A histidine sat in the middle of this site, on a helix of the target, and three side chains of the starting binder closed around it. The target was a putative endodeoxyribonuclease from Luteolibacter, and the sequence used may be only one domain of it. The binder was a helical miniprotein of 83 residues. Structures and outcomes alike were computed, not measured: every effect described here rests on how a structure prediction model scored the interface.

Target sequence: MPSTFIAHVLPVGKPRMTQRDRWAKRPAVLRYRAFADHLRLCANAAGFTRERLKDVAVLDWVAYLPMPKSWPAKKRDAMRGQPHRQKPDRDNIDKGILDALFDDDCGVYAGNLVKRWDDGGGARLEITV

Starting binder sequence: MSEEERKRNLKRAKKLMKRYKELLDRVPVEPPKFKPKGKSKKQLEEAIKKTPSAELKRNMRRTLNSVKDLVEELEAELAAAQQ

Here is the predicted structure of the unmutated complex.
Amino acid sequence: MPSTFIAHVLPVGKPRMTQRDRWAKRPAVLRYRAFADHLRLCANAAGFTRERLKDVAVLDWVAYLPMPKSWPAKKRDAMRGQPHRQKPDRDNIDKGILDALFDDDCGVYAGNLVKRWDDGGGARLEITV
Amino acid sequence: MSEEERKRNLKRAKKLMKRYKELLDRVPVEPPKFKPKGKSKKQLEEAIKKTPSAELKRNMRRTLNSVKDLVEELEAELAAAQQ
């Protein structure tokens, strides 16, 4: 039975990890690790425990990303909730979500992945399993 | 969810809040790449707000606030369970 939880996190793509990142903590890596812990916490608090996620085969998500402050108000109004067609890439966000929520994600074989500009509900992920 | 799981989540949320505060403090506020010439000081301040580093800092502040909200929610749930 599909169920949705909302995580009020800033969606981020997984950064490229190097062997040096095990010892030298680059800011992007630290931000991703905080994001991953934050997402796992939101999932657990919403009742999406490790046991409940164990057999998930399909993972859909919608990422709402904040609009740049440099946009004039007219552009912000026009783009509210519209498709997000810029960085970060959809596949990088997907990798980040899968790595955060699953020990082994090879069983997840499908999903609808959507990026949108913030629609008024704030930067967040809506994840359906 | 057991009371022990709620306490564990609260500890994790508080630790995460501290991590976000530390990350936020480390984001530099960089000057604009091209300084506006002939512009007022107010226009320079607005240009700084539009830089990528300023946008990152604002987004991290919003994320910190969402963790603060989660902490408050978990604290309320624990208080209700202990009544």
């Amino acid at each position: 039975m599909p169920s949705t939880f909302i995580a009020h996190v800033l969606p981020v793509g997984k950064p490229r990890m190097t062997q040096r990142d095990r010892w030298a903590k680059r800011p992007a890596v630290l931000r991703y690790r905080a994001f991953a812990d934050h997402l796992r916490l939101c999932a657990n608090a919403a009742g999406f425990t490790r046991e409940r996620l164990k057999d998930v085969a399909v993972l859909d998500w919608v990422a709402y990303l904040p609009m740049p402050k440099s946009w004039p108000a007219k552009k912000r109004d026009a783009m509210r909730g519209q498709p997000h067609r810029q960085k970060p890439d959809r596949d990088n966000i997907d990798k980040g979500i899968l790595d955060a929520l699953f020990d082994d994600d090879c069983g997840v074989y499908a999903g609808n992945l959507v990026k949108r500009w913030d629609d008024g509900g704030g930067a967040r992920l809506e994840i359906t399993v | 969810m057991s009371e022990e799981e709620r306490k564990r989540n609260l500890k994790r949320a508080k630790k995460l809040m501290k991590r976000y505060k530390e990350l936020l403090d480390r984001v530099p506020v960089e000057p604009p790449k091209f300084k506006p010439k002939g512009k007022s000081k107010k226009q320079l301040e607005e240009a700084i707000k539009k830089t990528p580093s300023a946008e990152l800092k604002r987004n991290m502040r919003r994320t910190l606030n969402s963790v603060k909200d989660l902490v408050e929610e978990l604290e309320a749930e624990l208080a209700a369970a202990q009544q």

The histidine was the target's His38. The binder's Leu16 and Tyr20, on its first helix, and Val67, on its third, lay against it, and Tyr20 also hydrogen-bonded to it. Around it the target offered a mixed surface. Leu30, Ala34, Leu41 and Ala45 gave greasy patches along the helical part, with Arg31 and Asp37 adding charge. Loops supplied His8, Leu10, Pro66, Pro68 and Lys69. On the binder, helix 1 provided Asn9, Leu16, Arg19, Tyr20 and Leu23, while helix 3 provided Glu55, Leu56, Asn59, Met60, Ser66, Val67 and Leu70. Arg19 formed a salt bridge with the target's Asp37. This design was the first incumbent.

The first mutant combined A13L, Y20H and L23V on helix 1 with E55W on helix 3. It was strongly disfavored by the calculation, and the incumbent stayed. The binder settled in a different pose. His20 still packed on and hydrogen-bonded to the target's His38, and Leu13 gained Asn44 and Ala45. Val23, however, touched Arg33 and Ala34 instead of Leu30 and Arg31, and Trp55 moved to Ala123. Glu55 had packed on Pro68 and hydrogen-bonded to the backbone of Lys69; tryptophan, with no acid group, probably could not replace that pairing. The four replacements cannot be ranked by blame.

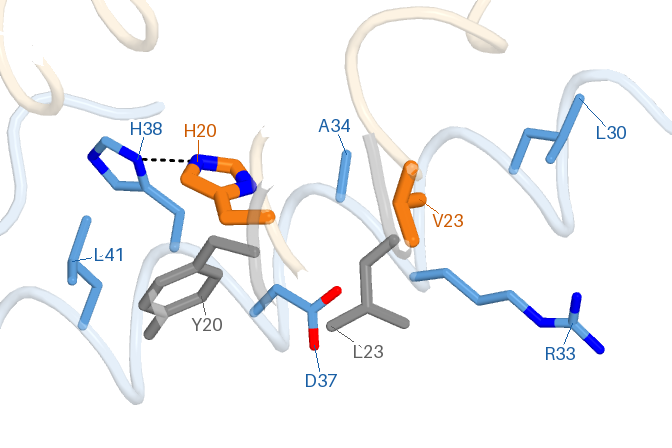
Close-up of Y20H and L23V, with the old side chains gray, the new ones orange and the target's residues, including Leu30, Arg33, Ala34 and His38, blue. These views use one predicted model apiece and draw its polar contacts as dashes; a bond that most other predictions lack is treated as absent in the text.

The next mutant carried L16Y and Y20M, two replacements one helical turn apart. Predicted binding was greatly reduced, so the incumbent was kept. In the incumbent, Leu16 and Tyr20 both packed on the target's Ala34 and His38, and Tyr20 hydrogen-bonded to His38. The model could not place the mutant reliably, so its new contacts are unknown. Methionine's side chain cannot donate a hydrogen bond as tyrosine's can, which may have cost the link to His38, but L16Y changed the same patch at the same time.

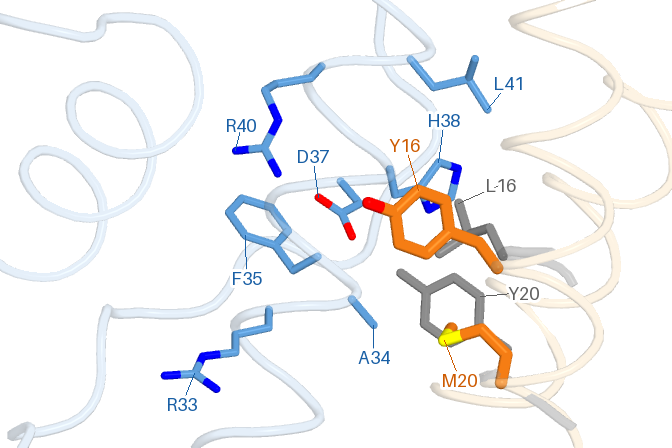
Close-up of L16Y and Y20M, the mutant laid onto the earlier design's pose, with the target's Ala34, Asp37, His38 and Leu41 among the residues drawn.

L16I, L23V, K49I and E55L were then made together. This mutant was predicted to weaken binding by a large margin, and the incumbent remained. Leu16 had covered the target's Ala34 and His38, Leu23 had covered Leu30 and Arg31, and Lys49, on helix 2, had only grazed Lys69. Glu55 had held the backbone of Lys69 through its side chain. Leucine has no polar group there, so losing that hydrogen bond is a plausible part of the decline. No dependable complex was predicted, and the shares of the four replacements stay unresolved.

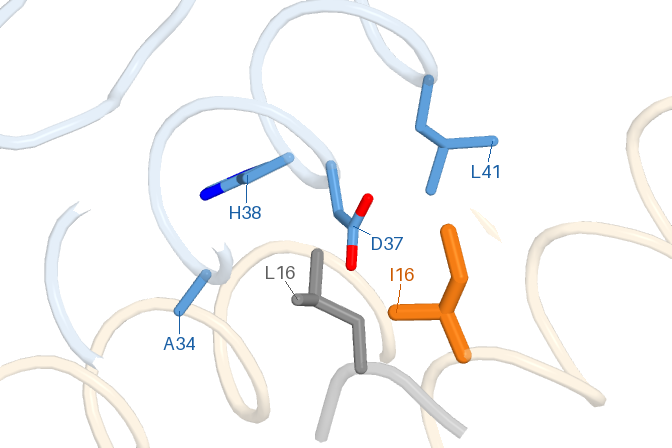
Close-up of L16I, with the target's Ala34, Asp37, His38 and Leu41.

K37L, in a loop, was paired with T63F on helix 3. The mutant underperformed in silico by a wide margin and was set aside. Lys37 had no lasting contact with the target. Thr63 came only marginally near the target's Leu10 and His38, at a point where loop and helix met. Phenylalanine is much larger than threonine, and crowding there may have disturbed the fit. That remains a guess, since the mutant's pose was too uncertain to read.

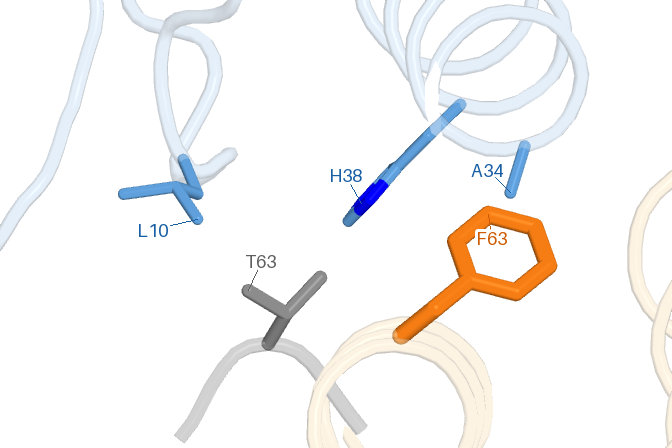
Close-up of T63F, with the target's Leu10, Ala34 and His38.

R12E and R19M both altered charge on helix 1. Together they were disfavored by the calculation, plainly though less severely than the mutants before them, and the incumbent held. Here the pose could be read. Residue 12 made only slight contact with the target's Leu41 before and after. Met19 kept the packing on Ala34 but lost the salt bridge with Asp37, as an uncharged side chain must. That loss probably contributed. Ser66 also stopped packing on His8, and R12E was not tested alone.

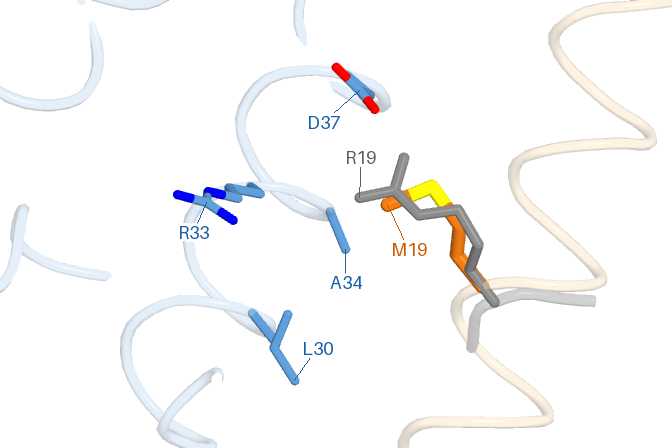
Close-up of R19M, with the target's Leu30, Arg33, Ala34 and Asp37.

L16I came with L70V, two replacements that kept greasy side chains greasy. Even so, predicted binding was sharply reduced, and neither was carried forward. Leu16 had packed on the target's Ala34 and His38, and Leu70, on helix 3, on Leu41. Valine is smaller than leucine and may have covered Leu41 less well. The old contacts alone do not explain so large a drop, and the mutant gave no pose firm enough to help.

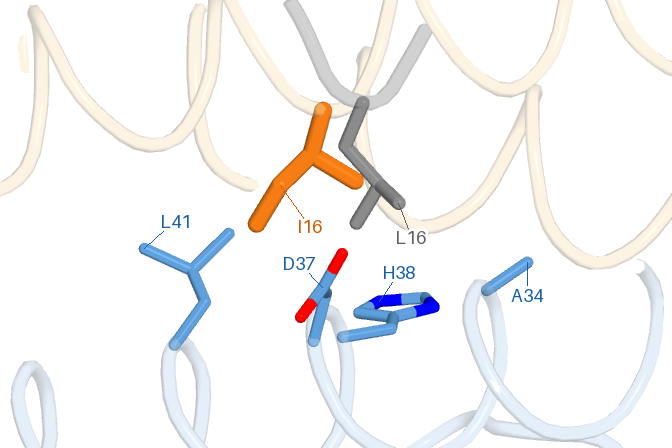
Close-up of L16I, with the target's Ala34, Asp37, His38 and Leu41.

E55D and L74F were both on helix 3. This mutant was predicted to strengthen binding greatly and became the new incumbent, so both replacements were carried forward. Asp55 kept its packing on the target's Pro68 and its hydrogen bond to the backbone of Lys69, and packed on Lys69 as well. Leu74 had made no steady contact, whereas Phe74 reached Leu41 and Ala45. The larger aromatic side chain probably helped by covering that greasy patch. Arg12 now packed on Leu41, and Arg19 gained a hydrogen bond to the backbone of Arg33, while Met1 left Ala45 and Leu56 left Arg31. The two replacements were not separated.

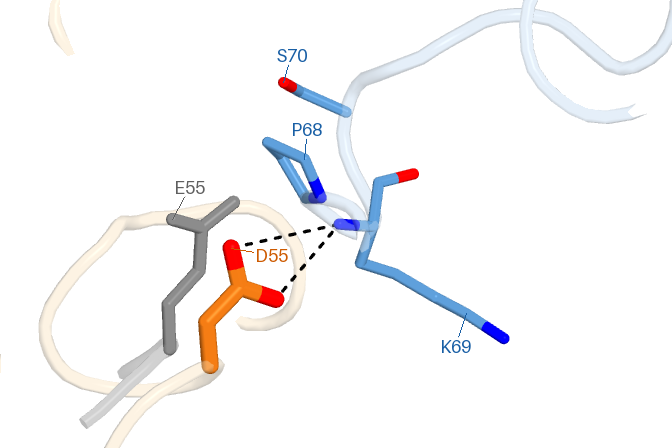
Close-up of E55D, with the target's Pro68, Lys69 and Ser70.

A13I, N59H, S66Y and F74Y were added to this new incumbent. The calculation strongly disfavored the result, and all four were dropped. Ala13 had only brushed the target's Leu41. Asn59 had packed on Leu10 and Pro66, Phe74 on Leu41 and Ala45, and Ser66 on His8, with hydrogen bonds to the backbone of His8 and to His38. Tyrosine is far bulkier than serine, so it may not have fitted at position 66. With no reliable placement for the mutant, that cannot be confirmed.

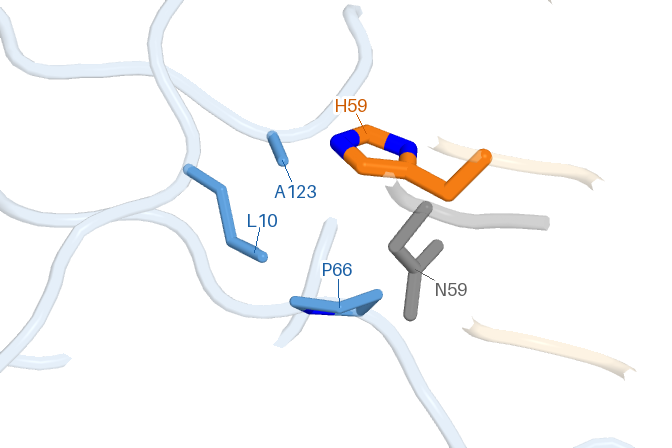
Close-up of N59H, the mutant laid onto the earlier design's pose, with the target's Leu10, Pro66 and Ala123.

L16Y and Y20M returned on the new background, joined by D55E and F74E. Again the mutant was predicted to bind far more weakly, and the incumbent was unchanged. Leu16 and Tyr20 had both lain against the target's Ala34 and His38, with Leu16 also touching Asp37. Asp55 had held the Lys69 backbone. At position 74, glutamate would have set a negative charge where phenylalanine had covered Leu41 and Ala45, a likely mismatch. The prediction offered no trustworthy new contacts, and the result does not isolate any one replacement.

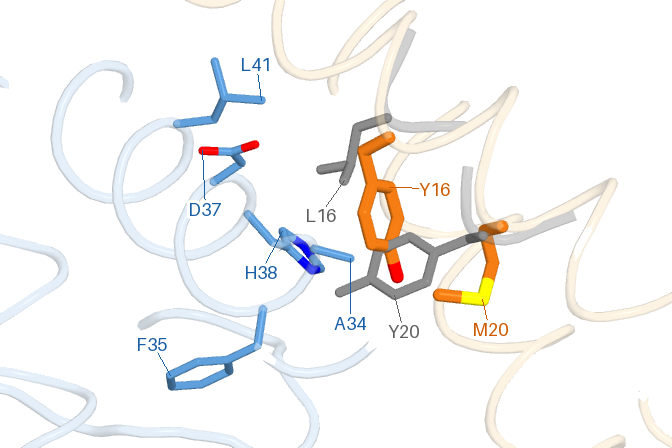
Close-up of L16Y and Y20M, the mutant laid onto the earlier design's pose, with the target's Ala34, Phe35, Asp37, His38 and Leu41.

R12Y and L23Q were both on helix 1. Their mutant fell far behind the incumbent in silico and was not kept. Arg12 had packed on the target's Leu41, and Leu23 on Leu30 and Arg31. Glutamine is polar where leucine was greasy, so it probably suited Leu30 less well. How much R12Y added to the damage is unknown, because the model did not settle on a pose.

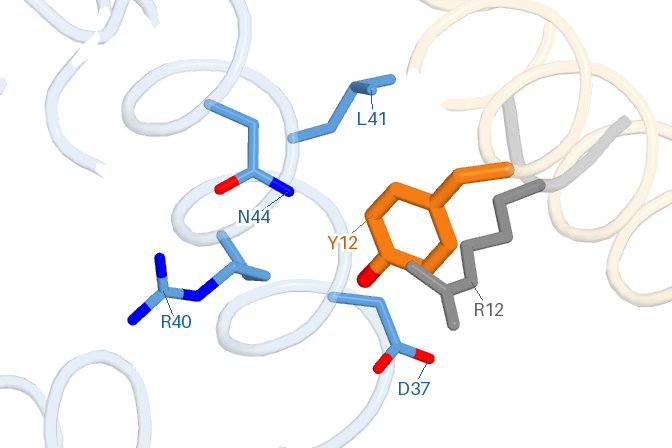
Close-up of R12Y, with the target's Asp37, Arg40, Leu41 and Asn44.

The following mutant combined K21R and L24I on helix 1, K49D on helix 2 and T63N on helix 3. Predicted binding was plainly improved, and all four replacements passed into a new incumbent. Positions 21 and 24 had no steady contact with the target before or after. Asp49 packed on the target's Lys69 and formed a salt bridge with it, where Lys49 had presented a like charge. Asn63 packed on Val9 and His38 and hydrogen-bonded to the backbone of Leu10. These new polar links probably account for some of the gain. Leu56 regained Arg31, while Leu16 lost Asp37 and Arg19 lost Ala34.

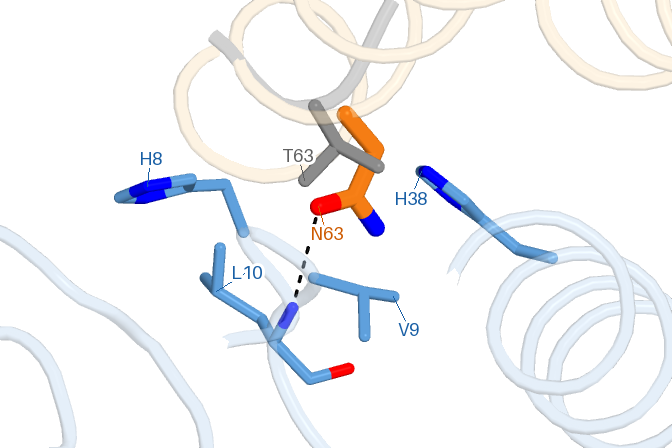
Close-up of T63N, with the target's His8, Val9, Leu10 and His38.

R62K and E73D kept the charge at two helix 3 positions. Predicted binding was essentially unchanged, and the incumbent stayed. Arg62 had packed on the target's Leu10, but Lys62 made no steady contact. Glu73 had only skimmed Ala45, and Asp73 no longer did. Losing both contacts without a clear penalty suggests that neither carried much weight.

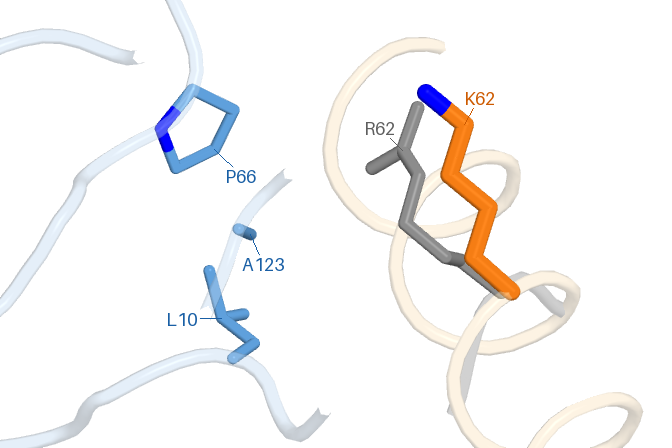
Close-up of R62K, with the target's Leu10, Pro66 and Ala123.

N59E was tried with D69K, also on helix 3. The calculation saw no real difference, so neither was adopted. Glu59 packed on the target's Leu10 and Pro66 just as Asn59 had, and residue 69 had no steady contact in either form. Arg12 lost its packing on Leu41. The preserved contacts at position 59 fit the level result.

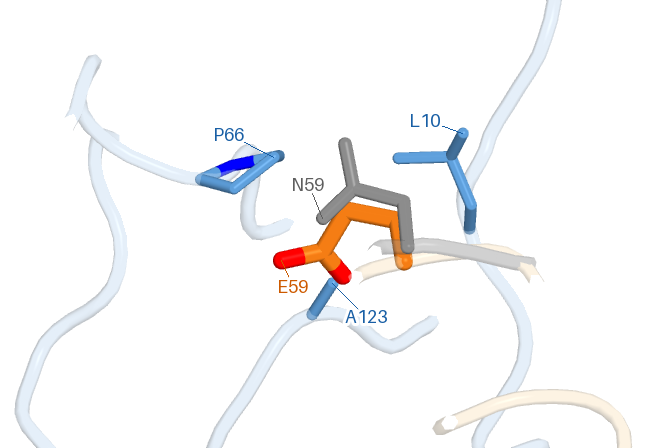
Close-up of N59E, with the target's Leu10, Pro66 and Ala123.

R19K, N63F, L70R and F74N came as a group. This mutant was predicted to bind much more weakly, and the incumbent survived. Arg19 had paired with the target's Asp37, and Asn63 had packed on Val9 and His38 while holding the Leu10 backbone. Leu70 had packed on Leu41 and Cys42, and Phe74 on Leu41 and Ala45. Placing a charged arginine and a polar asparagine against this greasy patch was probably unfavorable. The new arrangement could not be resolved, nor could the separate effects.

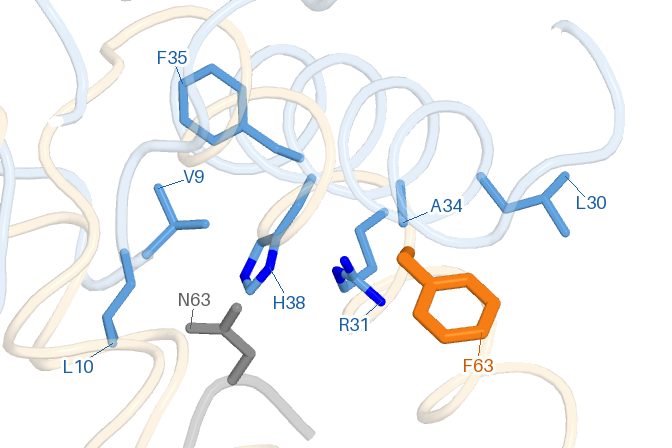
Close-up of N63F, the mutant laid onto the earlier design's pose, with the target's Val9, Leu10, Ala34 and His38 among the residues drawn.

N59E appeared again, this time with E77Q near the end of helix 3. The mutant matched the incumbent in silico without passing it, and the incumbent was retained. Glu59 once more kept the packing on the target's Leu10 and Pro66. Gln77 gained a hydrogen bond to the backbone of Ala45, where Glu77 had made only faint contact. The extra bond brought no visible benefit, and the contacts do not show why.

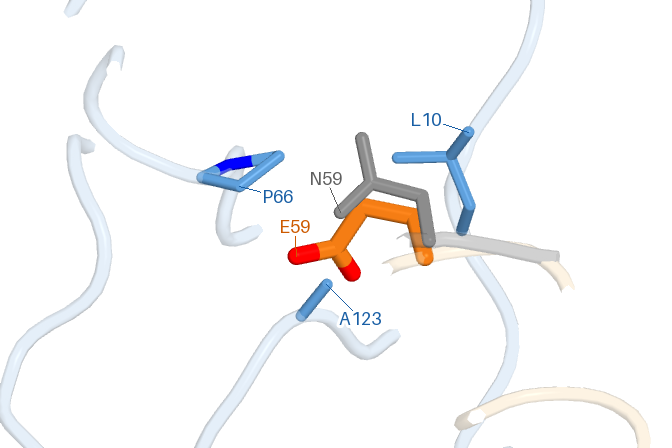
Close-up of N59E, with the target's Leu10, Pro66 and Ala123.

Y20F, L23A, D55G and N59F were made together. The calculation rejected this mutant by a wide margin, and the incumbent stood. Tyr20 had packed on the target's Ala34 and His38 and hydrogen-bonded to His38. Phenylalanine lacks the hydroxyl group, so that bond was probably lost. Leu23 had covered Leu30 and Arg31, Asp55 had held the Lys69 backbone, and Asn59 had packed on Leu10 and Pro66. Without a credible pose, the damage cannot be divided among the four.

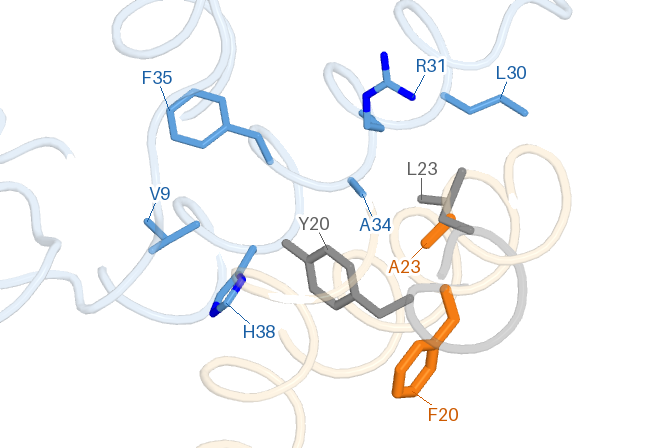
Close-up of Y20F and L23A, the mutant laid onto the earlier design's pose, with the target's Leu30, Arg31, Ala34 and His38 among the residues drawn.

The overall best was therefore the incumbent carrying E55D, L74F, K21R, L24I, K49D and T63N. It outperformed the starting design in silico by a large margin, with a confidently predicted interface.

Final binder sequence: MSEEERKRNLKRAKKLMKRYRELIDRVPVEPPKFKPKGKSKKQLEEAIDKTPSADLKRNMRRNLNSVKDLVEEFEAELAAAQQ

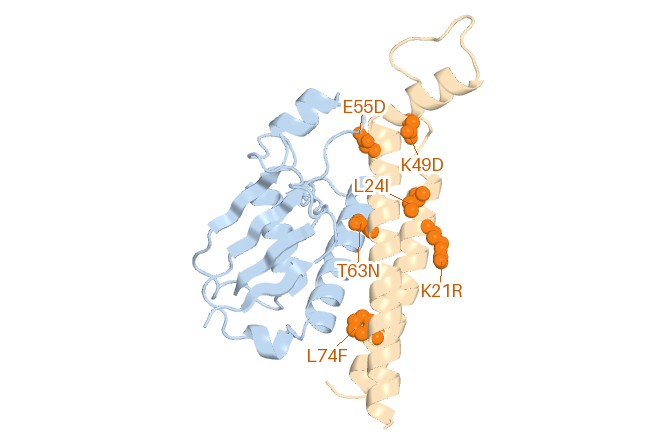
The whole final complex, with the target pale blue, the binder pale orange and the side chains that differ from the start shown as orange spheres.

For this target, the predictions favor a binder that surrounds His38 and keeps greasy cover on both sides of it. Leucine at 16 and tyrosine at 20 served that center, and every mutant that changed either one fared far worse, though always with other replacements present. Leucine at 23, facing the target's Leu30 and Arg31, and leucine at 70, facing Leu41, followed the same pattern. Phenylalanine at 74 arrived with a large gain, and the mutants that put tyrosine, glutamate or asparagine there all failed, again in company.

Around that core, the predictions favor matched polar contacts. Arginine at 19 suited Asp37, and aspartate at 49 suited Lys69. A short acid at 55 held the Lys69 backbone, and asparagine at 63 held that of Leu10. Phenylalanine at 63 and tyrosine at 66 are best avoided on present evidence, although neither was tested alone. Position 59 looked tolerant: glutamate did as well as asparagine there, while histidine and phenylalanine appeared only in failed groups. Position 62 also seemed free to vary between arginine and lysine. Single replacements at 16, 20 and 74 would best show which of these lessons stand by themselves.